User: The target is the ChsH2 C-terminal OB-fold domain-containing protein from Alphaproteobacteria.

Target sequence: MFKETIDVPGPDRIYRNYLEAGEIRIQRCKASSEYFFPPRLISPRNRSRDWEWVEISGCGVIYSASVVRRKPERGGDYSIVLVDLDEGVRMMSTMTDVASAEVAIGQRVHLGIGDFDGEKAVVLKIAKHDGEAS

Starting minibinder: SRFYELLLAEAEEVFRTGEARRVFKEKGFDAAVRVAKRLIIKGAKEKDPDVEVELSIPLARFVFGEVKFRYEQ

Reply: All structures here, and all gains, losses and neutral effects, are computed rather than measured.

User: Binder F62 sits in a helix against target L82, R90 and M92. Is F62D a gain-of-affinity substitution?

Reply: No, predicted affinity drops sharply, and no reliable bound pose emerges. A small, charged side chain probably suits this largely nonpolar patch poorly.

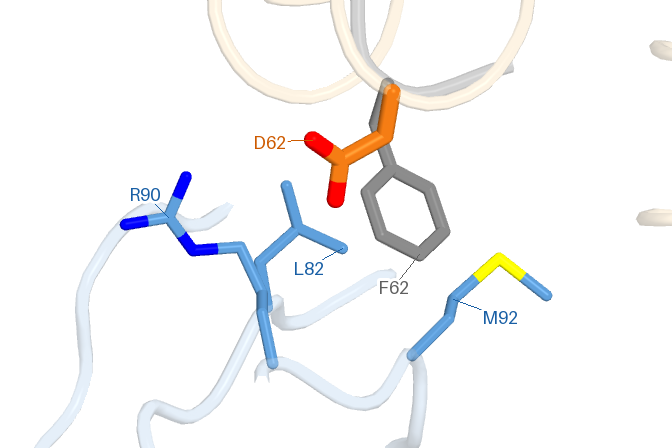
F62D near target L82, R90 and M92, with the old side chain gray, the new one orange and target residues blue. In every panel, a dashed line is a polar contact in that particular model; the text follows the consensus of the predictions, so the two can differ.

User: Does F62L, at that same patch, reduce the binder's hold?

Reply: Yes, the predicted hold is reduced. Leucine keeps only target L82, suggesting that this position needs an aromatic ring's reach as well as hydrophobicity.

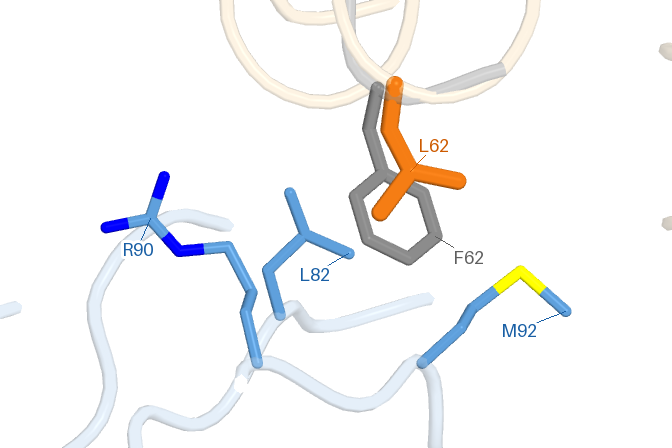
F62L near target L82, R90 and M92.

User: Further along that helix, binder F69 rests on target R40 and P44, while binder R70 has no stable contact. With F69L/R70I, which direction would binding move?

Reply: Downward, the prediction says. L69 only grazes target R40, although binder F3 and V63 gain packing elsewhere. Losing the ring may be the cost, but neither substitution is tested alone.

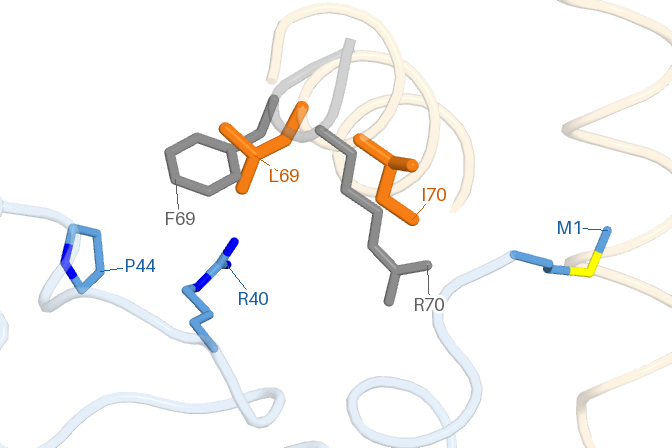
F69L/R70I with target R40 and P44.

User: What would you expect from F62Y, at the ring touching target L82, R90 and M92?

Reply: Expect stronger binding, and F62Y enters the working design. Tyrosine still lies against target L82 and R90 and adds a hydrogen bond to the R90 backbone, so it likely helps by keeping the ring while supplying a hydroxyl. Binder D50 also gains a salt bridge to target K71.

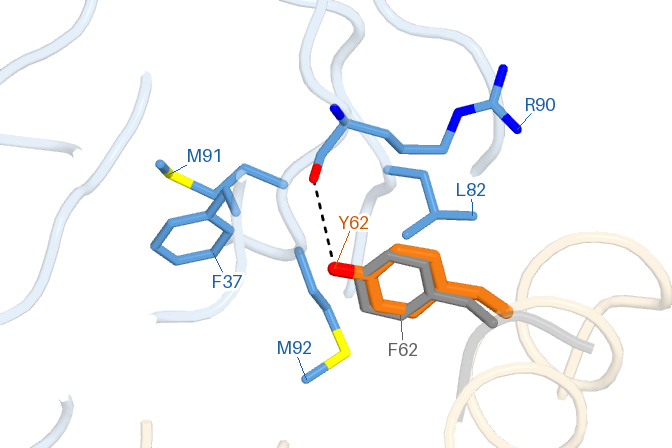
F62Y near target L82, R90 and M92.

User: Binder L7, in the first helix, touches target I80. Would L7G be a gain or a loss?

Reply: Neither one, as modelled, so L7 stays. Glycine makes no lasting contact, and binder R2 loses its salt bridge to target E119. The leucine's packing seems dispensable here.

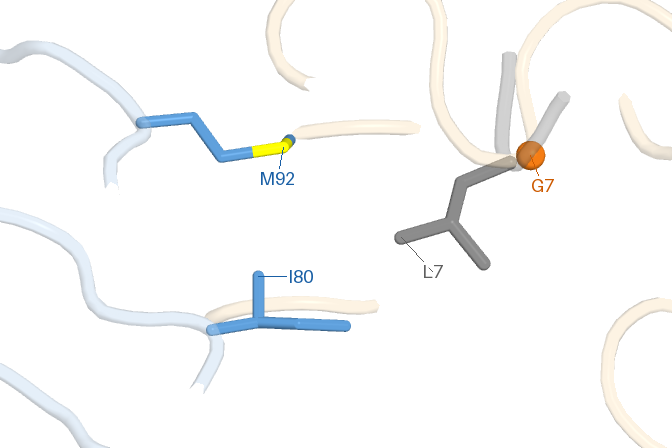
L7G near target I80 and M92.

User: Is L7P/Y62D a gain in affinity? It replaces that leucine and the tyrosine on target L82 and R90.

Reply: No, predicted affinity falls steeply, with no dependable pose. Aspartate at 62 is already damaging alone, and proline may also disturb the first helix.

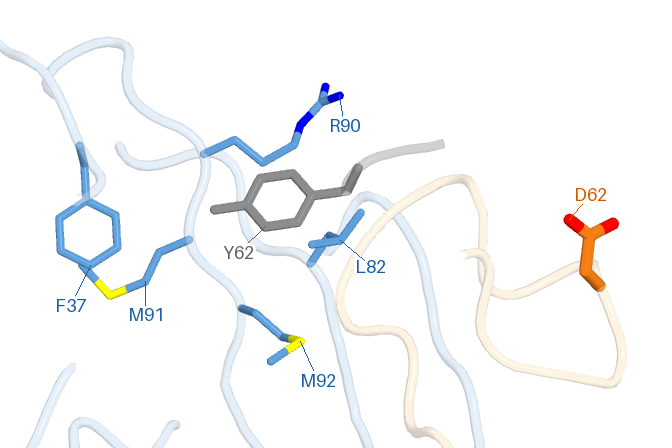
Y62D laid onto the earlier pose, near target L82, R90 and M92.

User: Binder loop residue V51 touches target R70, E66 forms a salt bridge with target R40, and F69 meets target R40 and P44. Does V51A/E66F/F69A reduce the hold?

Reply: Yes, the predicted hold is greatly reduced. A51 still touches target R70 and F66 meets target P38, but the salt bridge is gone and A69 has no steady partner. Giving up both contacts with R40 is a plausible cause, though the effects cannot be separated.

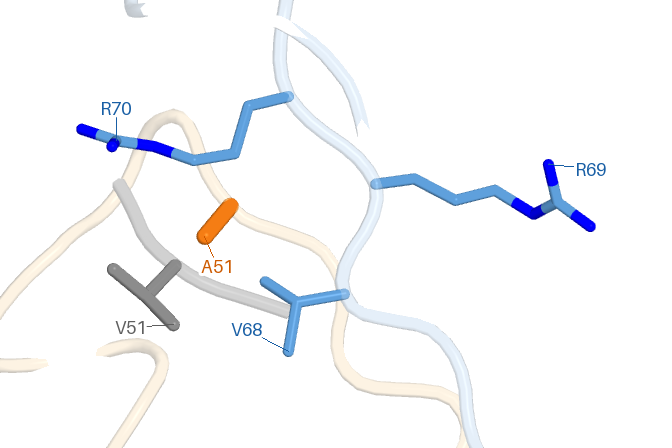
V51A near target V68, R69 and R70.

User: Binder P58, early in the helix carrying Y62, lies against target Y63 and S64. Where would binding move with P58V?

Reply: Far downward, by prediction. Valine touches the same residues, while binder R2, V51 and E54 lose packing elsewhere. The local contacts do not explain so large a drop.

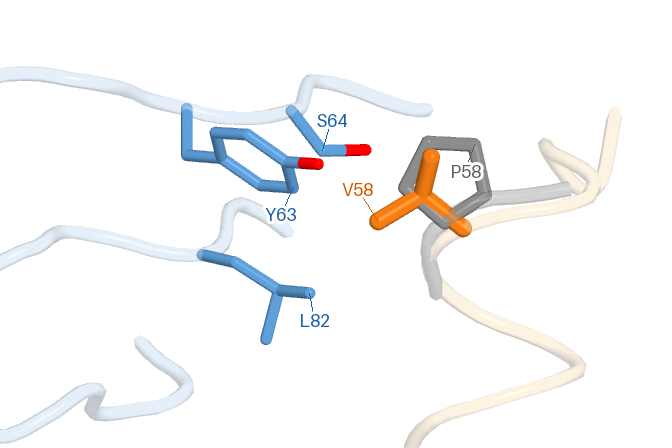
P58V near target Y63, S64 and L82.

User: Beside that proline, binder L59 contacts target I80, L82 and M92. What would you expect from P58Q/L59D?

Reply: Expect much stronger binding, and both join the working design. Q58 retains target Y63 and S64. D59 hydrogen-bonds to target S64, S66 and the S66 backbone, while still touching L82 and M92. A carboxylate can satisfy polar groups that leucine cannot, which may explain the gain, but Q58 could share the credit.

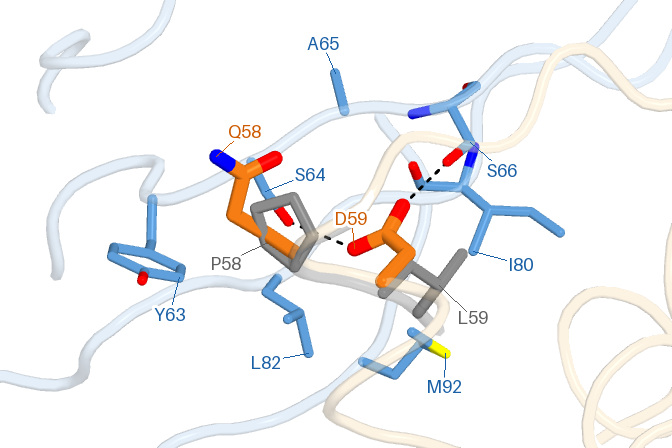
P58Q/L59D near target Y63, S64, S66 and M92.

User: Binder S1 grazes target F116 and A121, strand residue E52 pairs backbones with target R69, and Y62 covers target L82, R90 and M92. Would S1E/E52D/Y62D be a gain or a loss?

Reply: A large predicted loss. E1 and D52 make no stable contacts, and D62 only brushes target M92. This fits a need for the ring at 62, although the lost strand pairing may matter too.

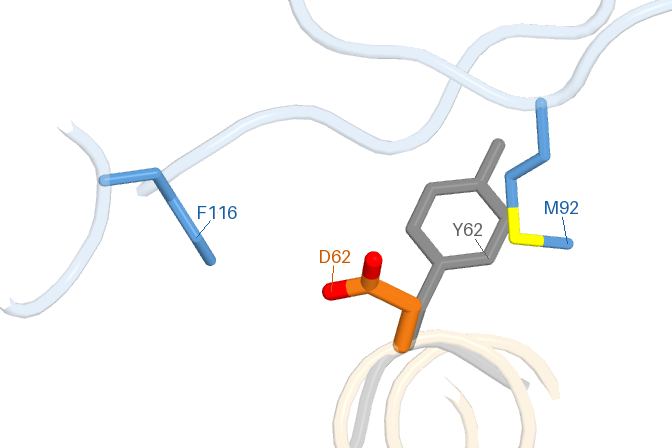
Y62D near target M92 and F116, with the old binder laid onto the new pose.

User: Is E52K/D59L a gain in affinity? It changes the binder residues bonded to target R69 and to the two serines.

Reply: No, computed affinity is much lower, and the binder finds no convincing pose. Leucine's side chain cannot hydrogen-bond to the serines, and lysine brings positive charge near target R69. Either could contribute.

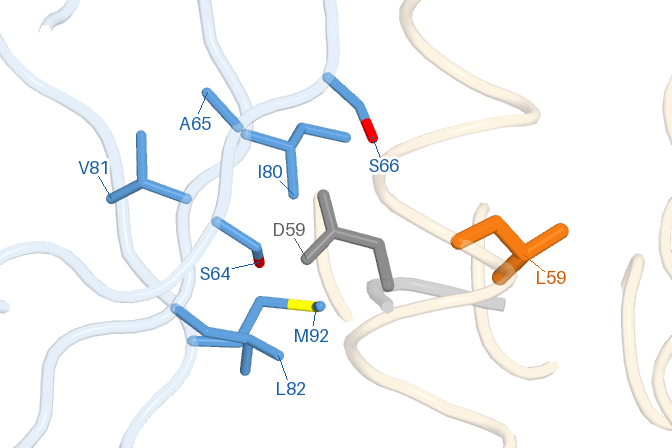
D59L laid onto the earlier pose, near target S64, S66 and M92.

User: Binder R2, in the N-terminal loop, touches target F116 and forms a salt bridge with D117. Does R2K/E52K/D59T, which also revisits those two positions, reduce the hold?

Reply: No, the predicted hold is about the same, and the working design stands. K2 bonds to the target's D117 backbone, K52 keeps the strand pairing, and T59 bonds to both serines. That makes leucine the likelier culprit in the previous step, without proving it.

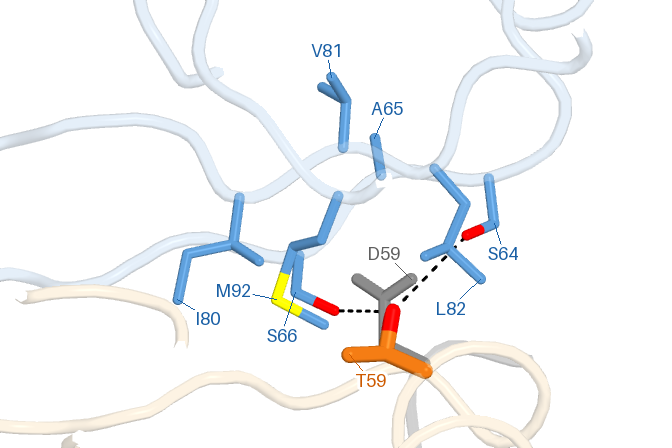
D59T near target S64, S66 and M92.

User: Next to R2, binder F3 contacts target Y78, S93, T94 and F116, while helical binder residue K47 has no steady partner. Which way would R2K/F3P/K47R move binding?

Reply: Upward, as predicted, and all three are carried forward. K2 only skims the target, and R47 stays free. P3 nestles against target Y78, T94 and F116 and hydrogen-bonds to Y78 through its backbone, while binder S1 gains bonds to target D117 and E119. Proline may hold the loop in a favorable shape, though its effect is not isolated.

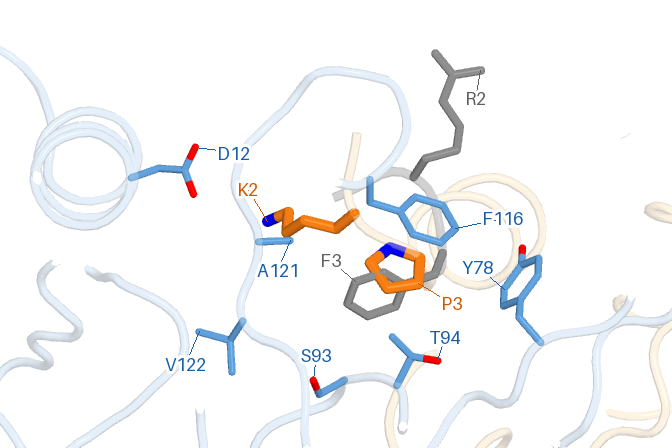
R2K/F3P near target D12, Y78, T94 and F116.

User: Binder loop residues Y4 and S56 meet the target too, Y4 at I80, M92 and S93, and S56 by hydrogen bonds to S66. Binder E66 contacts target P38 and R40. What would you expect from Y4E/S56E/E66N?

Reply: Expect much weaker binding, with no trustworthy pose. Placing charge against nonpolar residues, crowding target S66 and removing the R40 salt bridge are all possible reasons.

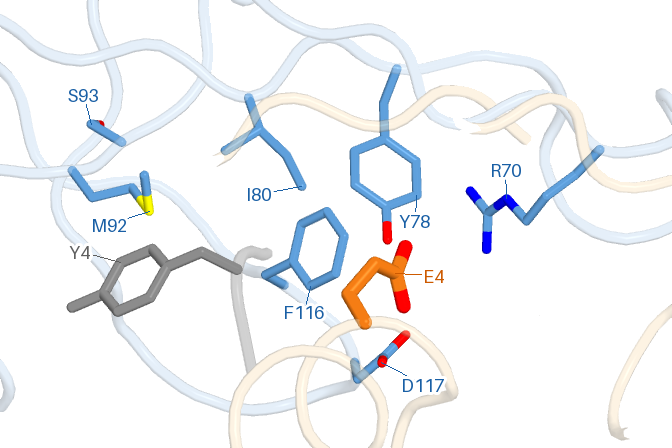
Y4E laid onto the earlier pose, near target I80, M92 and S93.

User: Binder D59 bonds to target S64 and S66 and touches M92. Would D59S be a gain or a loss?

Reply: A predicted loss. Serine bonds only to target S66, and binder S1 and P3 lose hydrogen bonds as well. Aspartate and threonine each reach both serines, so bridging the pair appears to matter.

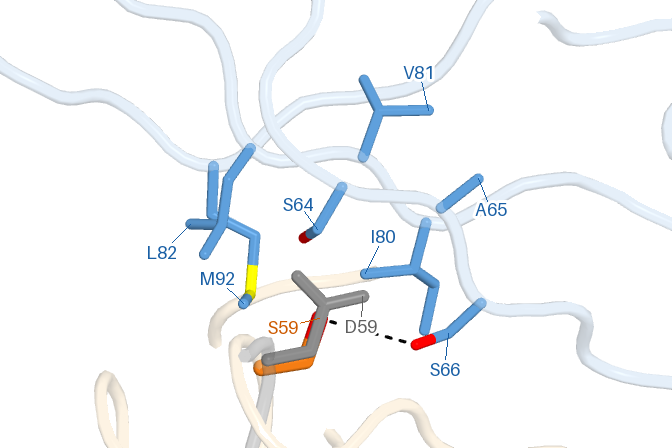
D59S near target S64, S66 and M92.

User: Binder Y4 rests on target I80, M92 and S93, S56 bonds to target S66, and Q58 touches target Y63 and S64. Is Y4V/S56D/Q58E a gain in affinity?

Reply: No, predicted affinity is roughly unchanged, so none is kept. V4 retains target M92 and S93, D56 keeps its backbone bond to target S66, and E58 adds a hydrogen bond to target Y63. That bond may offset those lost by binder S1 and P3.

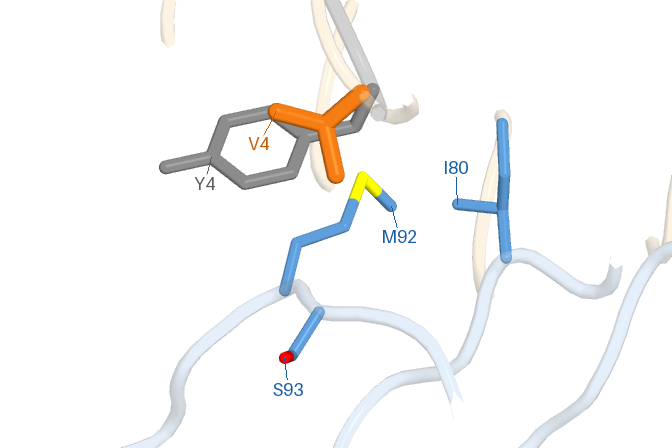
Y4V near target I80, M92 and S93.

User: Binder V51 now only brushes target V68, R69 and R70, with Q58 on target Y63 and S64 and E66 on target P38 and R40. Does V51Q/Q58H/E66W reduce the hold?

Reply: Yes, the modelled hold weakens. Q51 remains marginal, H58 adds a hydrogen bond to target Y63, and W66 keeps target P38 but loses the R40 salt bridge. That loss may contribute, along with bonds lost by binder S1 and P3.

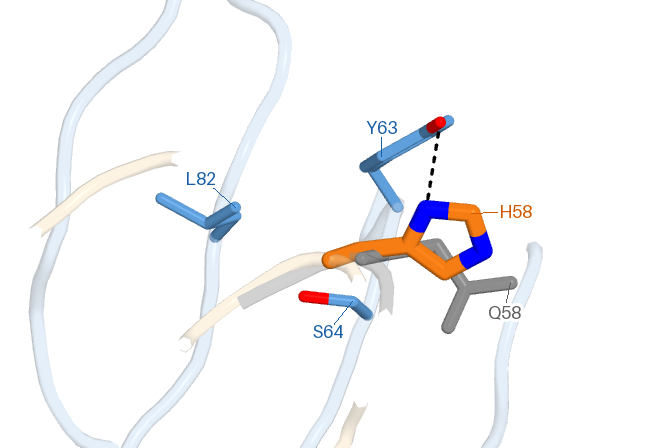
Q58H near target Y63, S64 and L82.

User: Binder P3 sits against target Y78, T94 and F116. If the working design acquires P3V, where would binding move?

Reply: Downward, according to the prediction. Valine touches target Y78, I80 and F116 but lacks the backbone bond to Y78, and binder S1 loses its bonds to target D117 and E119. This supports the idea that proline's rigidity positions the loop.

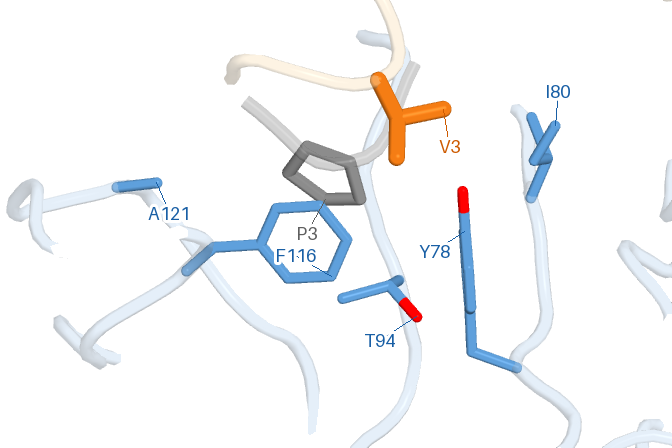
P3V near target Y78, I80, T94 and F116.

User: Which design comes out best, and what does this target want from a binder?

Reply: The best carries R2K/F3P/K47R/P58Q/L59D/F62Y. It is predicted to bind far better than the start, with a confidently modelled interface.

Its sequence: SKPYELLLAEAEEVFRTGEARRVFKEKGFDAAVRVAKRLIIKGAKERDPDVEVELSIQDARYVFGEVKFRYEQ

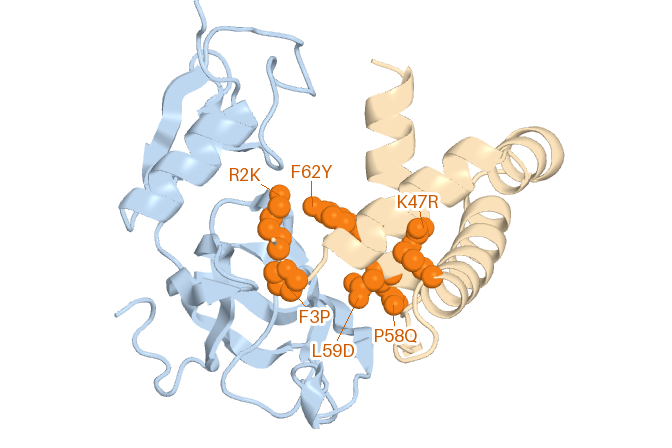
The whole final complex, with the target pale blue, the binder pale orange and side chains that differ from the start as orange spheres.

The predictions favor a binder helix with an aromatic ring at 62, preferably tyrosine, over target L82, R90 and M92, and a small polar side chain at 59, such as aspartate, bridging target S64 and S66. Glutamine at 58 accompanies that arrangement well. Further along, the favored designs keep E66 and F69 against target R40, although that evidence comes from combined substitutions.

Beyond the helix, binder E52 and E54 pair backbones with target R69 and V67, while the acidic binder residues D48, D50 and E54 complement target arginines. In the N-terminal loop, proline at 3 is preferred to valine beside target Y78, whereas positions 4 and 7 appear to tolerate smaller side chains.

The predictions argue against aspartate or leucine at 62, valine at 58, serine at 59, and combinations that give up the contacts with target R40.